Substitutions in a minibinder against an Ekhidna response regulator

The target is a response regulator from Ekhidna sp., possibly a single domain of it.

Target sequence: MINNRAVEDELHILLIDDDPMINFLNKIIIEKSNIGAKISEITQAEHALKEISVGNLNPSLILLDLNMPVMDGWEFVEQFEKLSNRSLGAKIIILSSSINPSDKEKASSLSTISDFYSKPLSLEMIKEIKDRFVN

Starting binder sequence: DKDEEEKKFLKFMKEVIKKAKEFLKKSKHGEDDEDKKEIKKKIKSKLRRGLEVFDFFEDSDDSDDEDDELEKEKKALKKGLLKLLRQ

The two are predicted to dock like this:
Amino acid sequence: MINNRAVEDELHILLIDDDPMINFLNKIIIEKSNIGAKISEITQAEHALKEISVGNLNPSLILLDLNMPVMDGWEFVEQFEKLSNRSLGAKIIILSSSINPSDKEKASSLSTISDFYSKPLSLEMIKEIKDRFVN
Amino acid sequence: DKDEEEKKFLKFMKEVIKKAKEFLKKSKHGEDDEDKKEIKKKIKSKLRRGLEVFDFFEDSDDSDDEDDELEKEKKALKKGLLKLLRQ
């Protein structure tokens, strides 16, 4: 039995990281924060892009790893922006193992990118996400 | 449900620990380079995240006496994880 989607402002977070264990660990941390979000996990950026493009996924927020094989995080952002002229309302938060000035500047120049956080995803970051994206 | 999540977490942590042991053995044979240092950092970051998640499941230590095998496995995996982080 599939539960109905909440009518209220339900946040749908999509986790994109080529390591399924990282996706799962982040999902648990988000769940334990009681943010009330629906969480989807995908390991391949191209697969995520395809699912969004055909309407199978409609996330409100994407937590995106930069360093992935085949299609890295910056390639995903580029293709995502081409895919949705209206942006579908989705925002991207980049998670990186290190924050360098070049990547941070690039992220700040793109309105689709809401934030650029260092890994690991912390409870403080999740609280900030709740404050900004739940209302 | 929480028991299903914990079992899935332990399954993943078994894989993380196994791959970390295999990589660290290979790193002892090869010389340090930038790619191996980066992979080692990613492994340690994943181990530290896993340790954080262990804390979420330890709070209910006395909640279910019928999961003694799960508790033994959880303790063994956490011990192995801590040993790898101290290397």

All structures here are predicted, and every change in binding is a computational estimate rather than a measurement.

The first variant changes E to L at binder position 15 and F to E at position 56, and is inferior by the score to the starting design, which remains the reference. E15 has no stable contact with the target, whereas F56, in the binder's second helix, lies against target I29 and K32. A charge beside I29 may be unfavorable, but the variant has no reliable pose and the two effects cannot be separated.

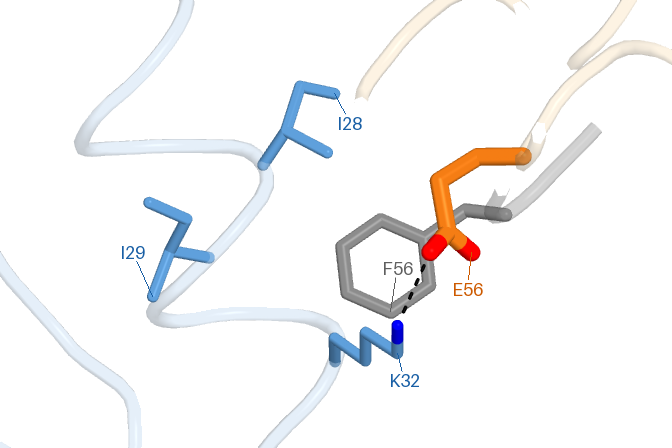
F to E at position 56 with target I28, I29 and K32; in the close-ups the old side chain is gray, the new one orange and target residues blue. In every panel, a dashed line is a polar contact in that particular model; some don't hold up in repeat predictions, and the text doesn't count them.

With F to V at position 9, predicted binding is reduced, and the substitution is dropped. F9 extends from the binder's first helix onto F24, L25 and I28, a hydrophobic patch on a target helix. The model cannot place the variant with confidence, and valine is probably too short to cover this patch.

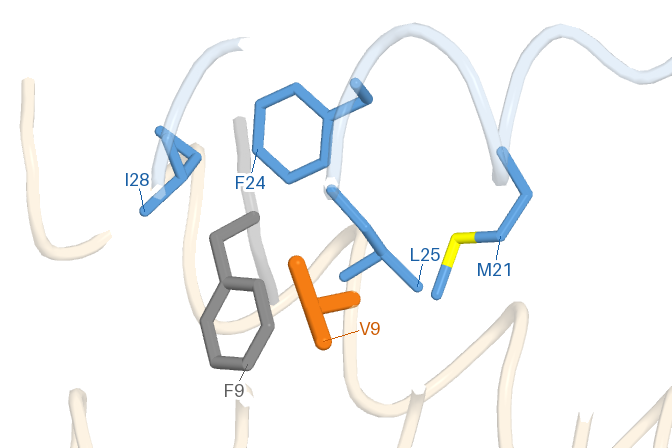
F to V at position 9 with target M21, F24, L25 and I28.

Changing G to L at position 50 gives a predicted loss and leaves the reference as it is. G50, in the second helix, only grazes target L25. No dependable pose emerges with leucine, which suggests there is little room for a large side chain here.

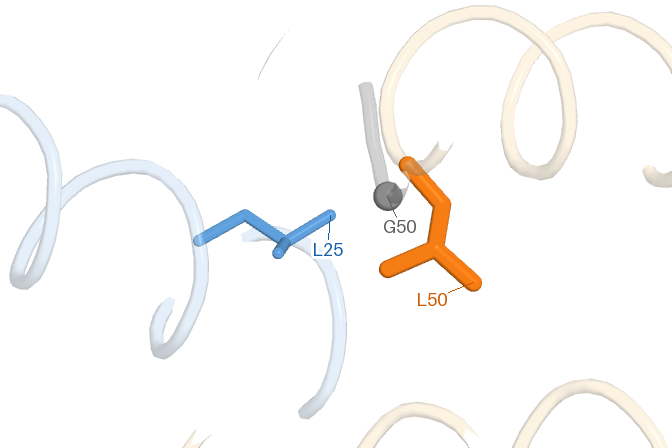
G to L at position 50 with target L25.

A variant with L to V at position 10 and V to T at position 16 is superior by the score and becomes the reference. Neither residue at position 10 contacts the target consistently. T16 rests on target M21 as V16 does, keeping a branched shape while adding a hydroxyl. The contacts do not explain the gain or show which substitution supplies it.

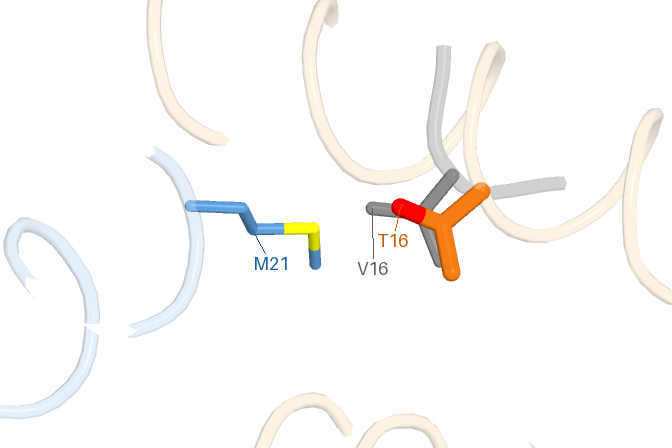
V to T at position 16 with target M21.

Combining F to N at position 9 with E to Q at position 38 produces a large predicted loss, and both are discarded. In the reference, F9 covers target F24 and L25, while E38 only brushes target S97. The variant's pose is uncertain. A small polar amide in place of the ring is the likelier cause, although E38 changes too.

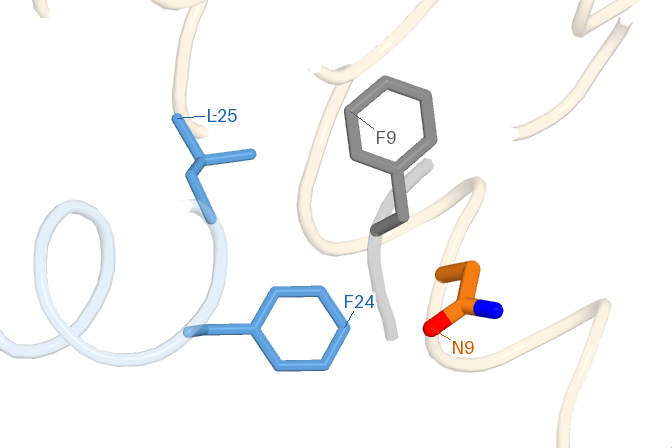
F to N at position 9, with the variant overlaid on the earlier design's pose, beside target F24 and L25.

With K to H at position 8 and F to Q at position 56, the modelled interface deteriorates sharply, so the reference stands. K8 lies along target F24, and F56 against target I29 and K32. The variant cannot be positioned reliably. Losing nonpolar surface at either site could be responsible.

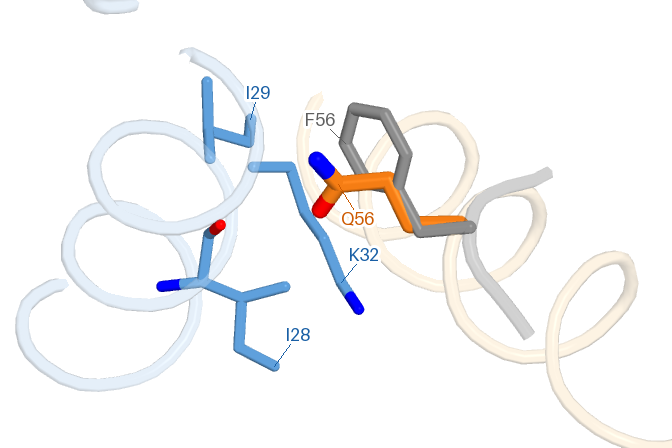
F to Q at position 56, with the variant overlaid on the earlier design's pose, beside target I28, I29 and K32.

Replacing R with Q at position 49 improves predicted binding, and this variant is the new reference. R49, in the second helix, touches target L25, I29 and L121 and hydrogen bonds to the L121 backbone. Q49 keeps that bond, lies against target L25 and P120, and adds a hydrogen bond to target N26. Elsewhere, binder F56 reaches target L123, while binder M13 loses target M21. A shorter, neutral amide appears to fit better between the target's helix and loop.

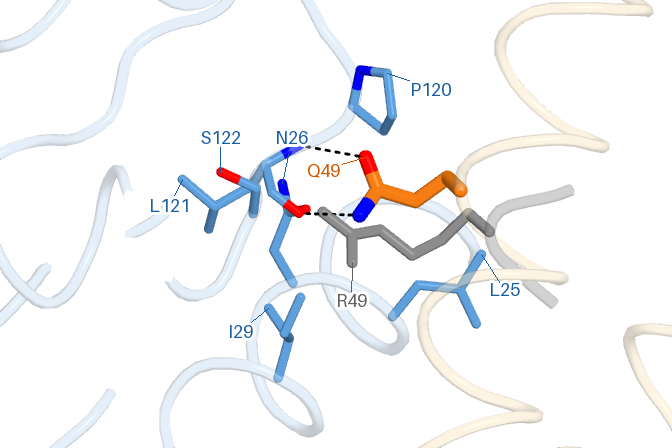
R to Q at position 49 with target L25, N26, I29, P120, L121 and S122.

The modelled interface improves with F to L at position 56, which is carried forward. L56 retains contact with target I29 and K32, though not with L123 in this prediction. Binder Q49 now packs against target L121, and binder F57 against target K32. The site evidently needs no aromatic ring, and a smaller hydrophobic residue may let its neighbors settle closer.

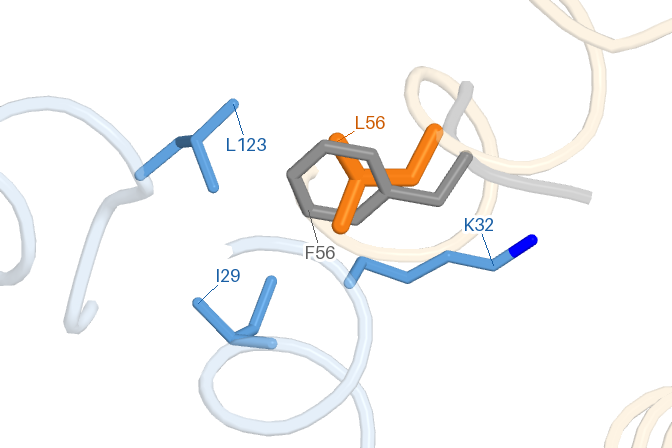
F to L at position 56 with target I29, K32 and L123.

Predicted binding is essentially unchanged by L to K at position 82, and the reference keeps leucine. This position is in the binder's third helix, where neither side chain makes steady contact with the target.

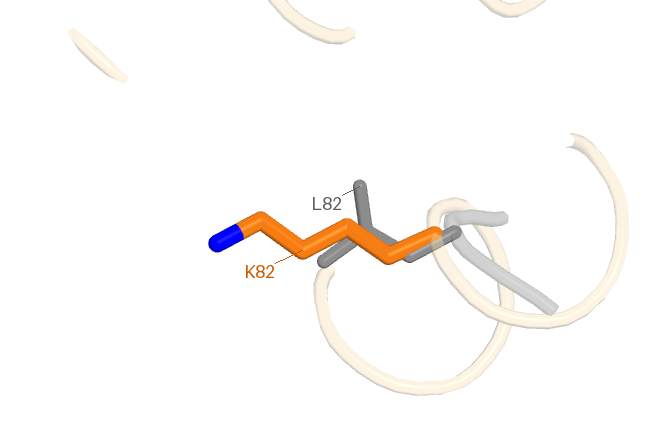
L to K at position 82, with no target residue near enough to be drawn.

The variant with K to L at position 46 is about level by the score and is not adopted. K46, in the second helix, forms a salt bridge with target D19 and lies against target M21 and I22. Leucine keeps only the nonpolar contacts. Binder F12 also gains target L25, while binder E5 loses target F24 and I28. The salt bridge seems dispensable when a hydrophobic residue takes its place.

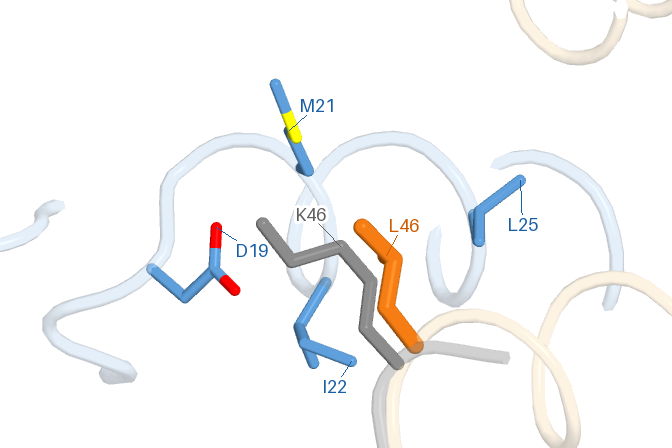
K to L at position 46 with target D19, M21, I22 and L25.

Changing K to R at position 41 together with F to Q at position 57 greatly reduces predicted binding, and neither is retained. R41 just reaches target S97, where K41 has no stable contact. F57 covers target I28 and K32, but Q57 holds no steady contact, and binder E52 shifts from target P120 to I29. Loss of the ring over I28 is the more plausible cause, though it is not tested alone.

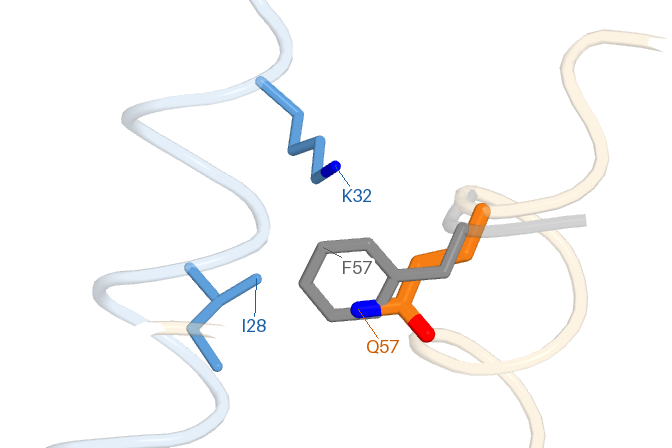
F to Q at position 57 with target I28 and K32.

With F to Y at position 9, the score shows no clear difference, so phenylalanine stays. Y9 still covers target F24 and L25 but no longer I28. A ring of similar size appears to preserve enough of the packing.

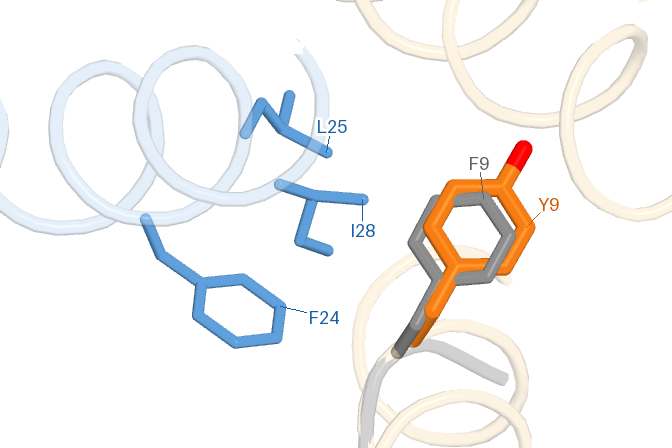
F to Y at position 9 with target F24, L25 and I28.

Making K to E at position 2, F to V at position 12 and K to M at position 19 yields a predicted gain, and all three enter the reference. K2 has no steady target contact, whereas E2 forms a salt bridge with target K32. V12 touches target M21 and F24 just as F12 does, and position 19 stays out of contact. The new charge pair is a reasonable explanation, but no variant isolates it.

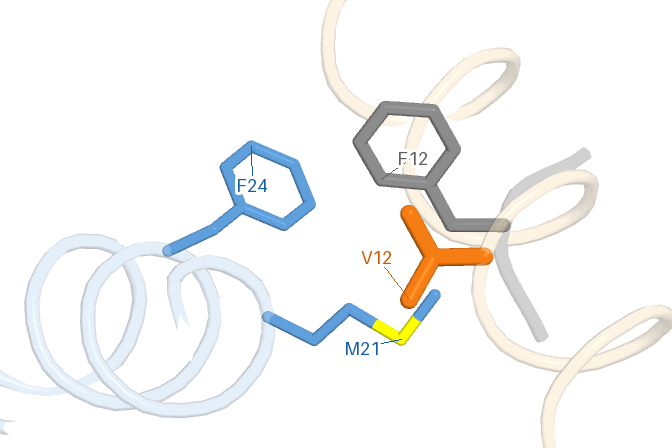
F to V at position 12 with target M21 and F24.

Substituting E to T at position 5 leaves predicted binding about the same, and the reference is kept. E5, in the first helix, lies on target F24 and I28, close to the like charge of target E31. T5 removes that charge but touches only I28, so reduced repulsion and reduced packing may cancel.

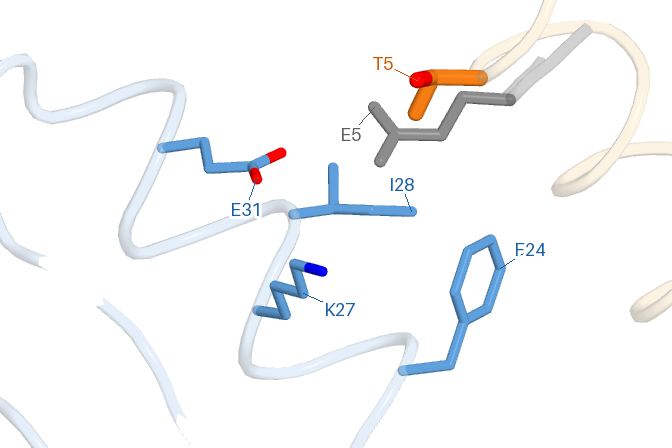
E to T at position 5 with target F24, K27, I28 and E31.

The variant with F to W at position 9 is far inferior by the score and is set aside. Of target F24, L25 and I28, W9 contacts only F24, and binder V53 also loses I28. The larger ring probably fits poorly and disturbs neighboring packing. Together with the other substitutions here, this points to a narrow size preference.

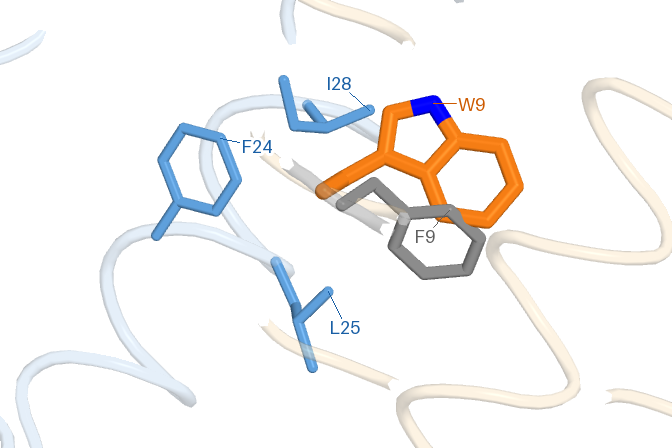
F to W at position 9 with target F24, L25 and I28.

With M to V at position 13 and Q to L at position 49, the modelled interface deteriorates greatly, and the reference is unchanged. M13 reaches target L25, but V13 has no stable contact. L49 keeps target L25 and P120 but loses I22 and L121, including the backbone hydrogen bond that leucine's side chain cannot make. Binder K46 loses target M21, and V12 gains target L25. Binder E52 trades target P120 and S122 for I29 and a hydrogen bond to the L123 backbone. The missing bond at position 49 may matter, but the shorter residue at 13 could also contribute.

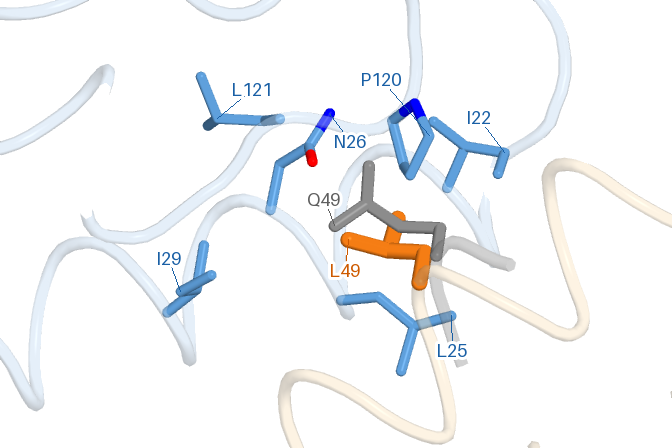
Q to L at position 49 with target I22, L25, N26, I29, P120 and L121.

The best design overall is far superior by the score to the start and has a confidently predicted interface. It carries E2, V10, V12, T16, M19, Q49 and L56.

Final binder sequence: DEDEEEKKFVKVMKETIKMAKEFLKKSKHGEDDEDKKEIKKKIKSKLRQGLEVFDLFEDSDDSDDEDDELEKEKKALKKGLLKLLRQ

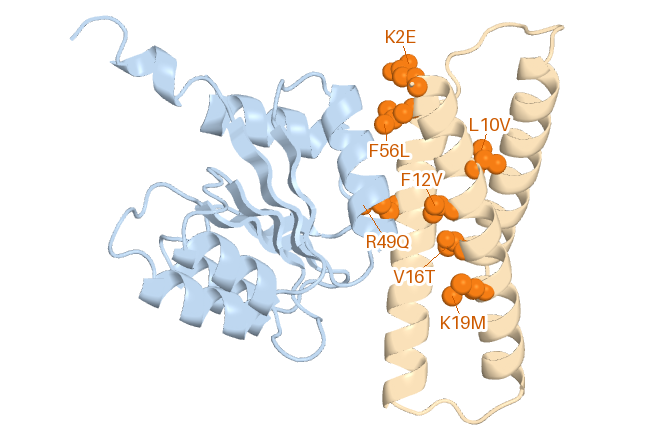
The whole final complex, with the target pale blue, the binder pale orange and side chains that differ from the start as orange spheres.

The predictions favor a binder whose first two helices cover the target's hydrophobic M21, F24, L25, I28 and I29. Binder position 9 is best served by phenylalanine or tyrosine, position 56 by leucine over phenylalanine, and position 50 by glycine over leucine. V53 and F57 extend this nonpolar face, M13 reaches target L25, and valine suffices at position 12. Glutamine is preferred at position 49, where it hydrogen bonds to the backbone of target L121. At the edges, an acidic residue at position 2 can pair with target K32, while position 46 accepts lysine or leucine and position 5 glutamate or threonine.

The predictions disfavor small residues or tryptophan at position 9 and bulk at position 50. On the weaker evidence of combined substitutions, they also disfavor polar residues at positions 56 and 57, and a side chain at position 49 that cannot hydrogen bond.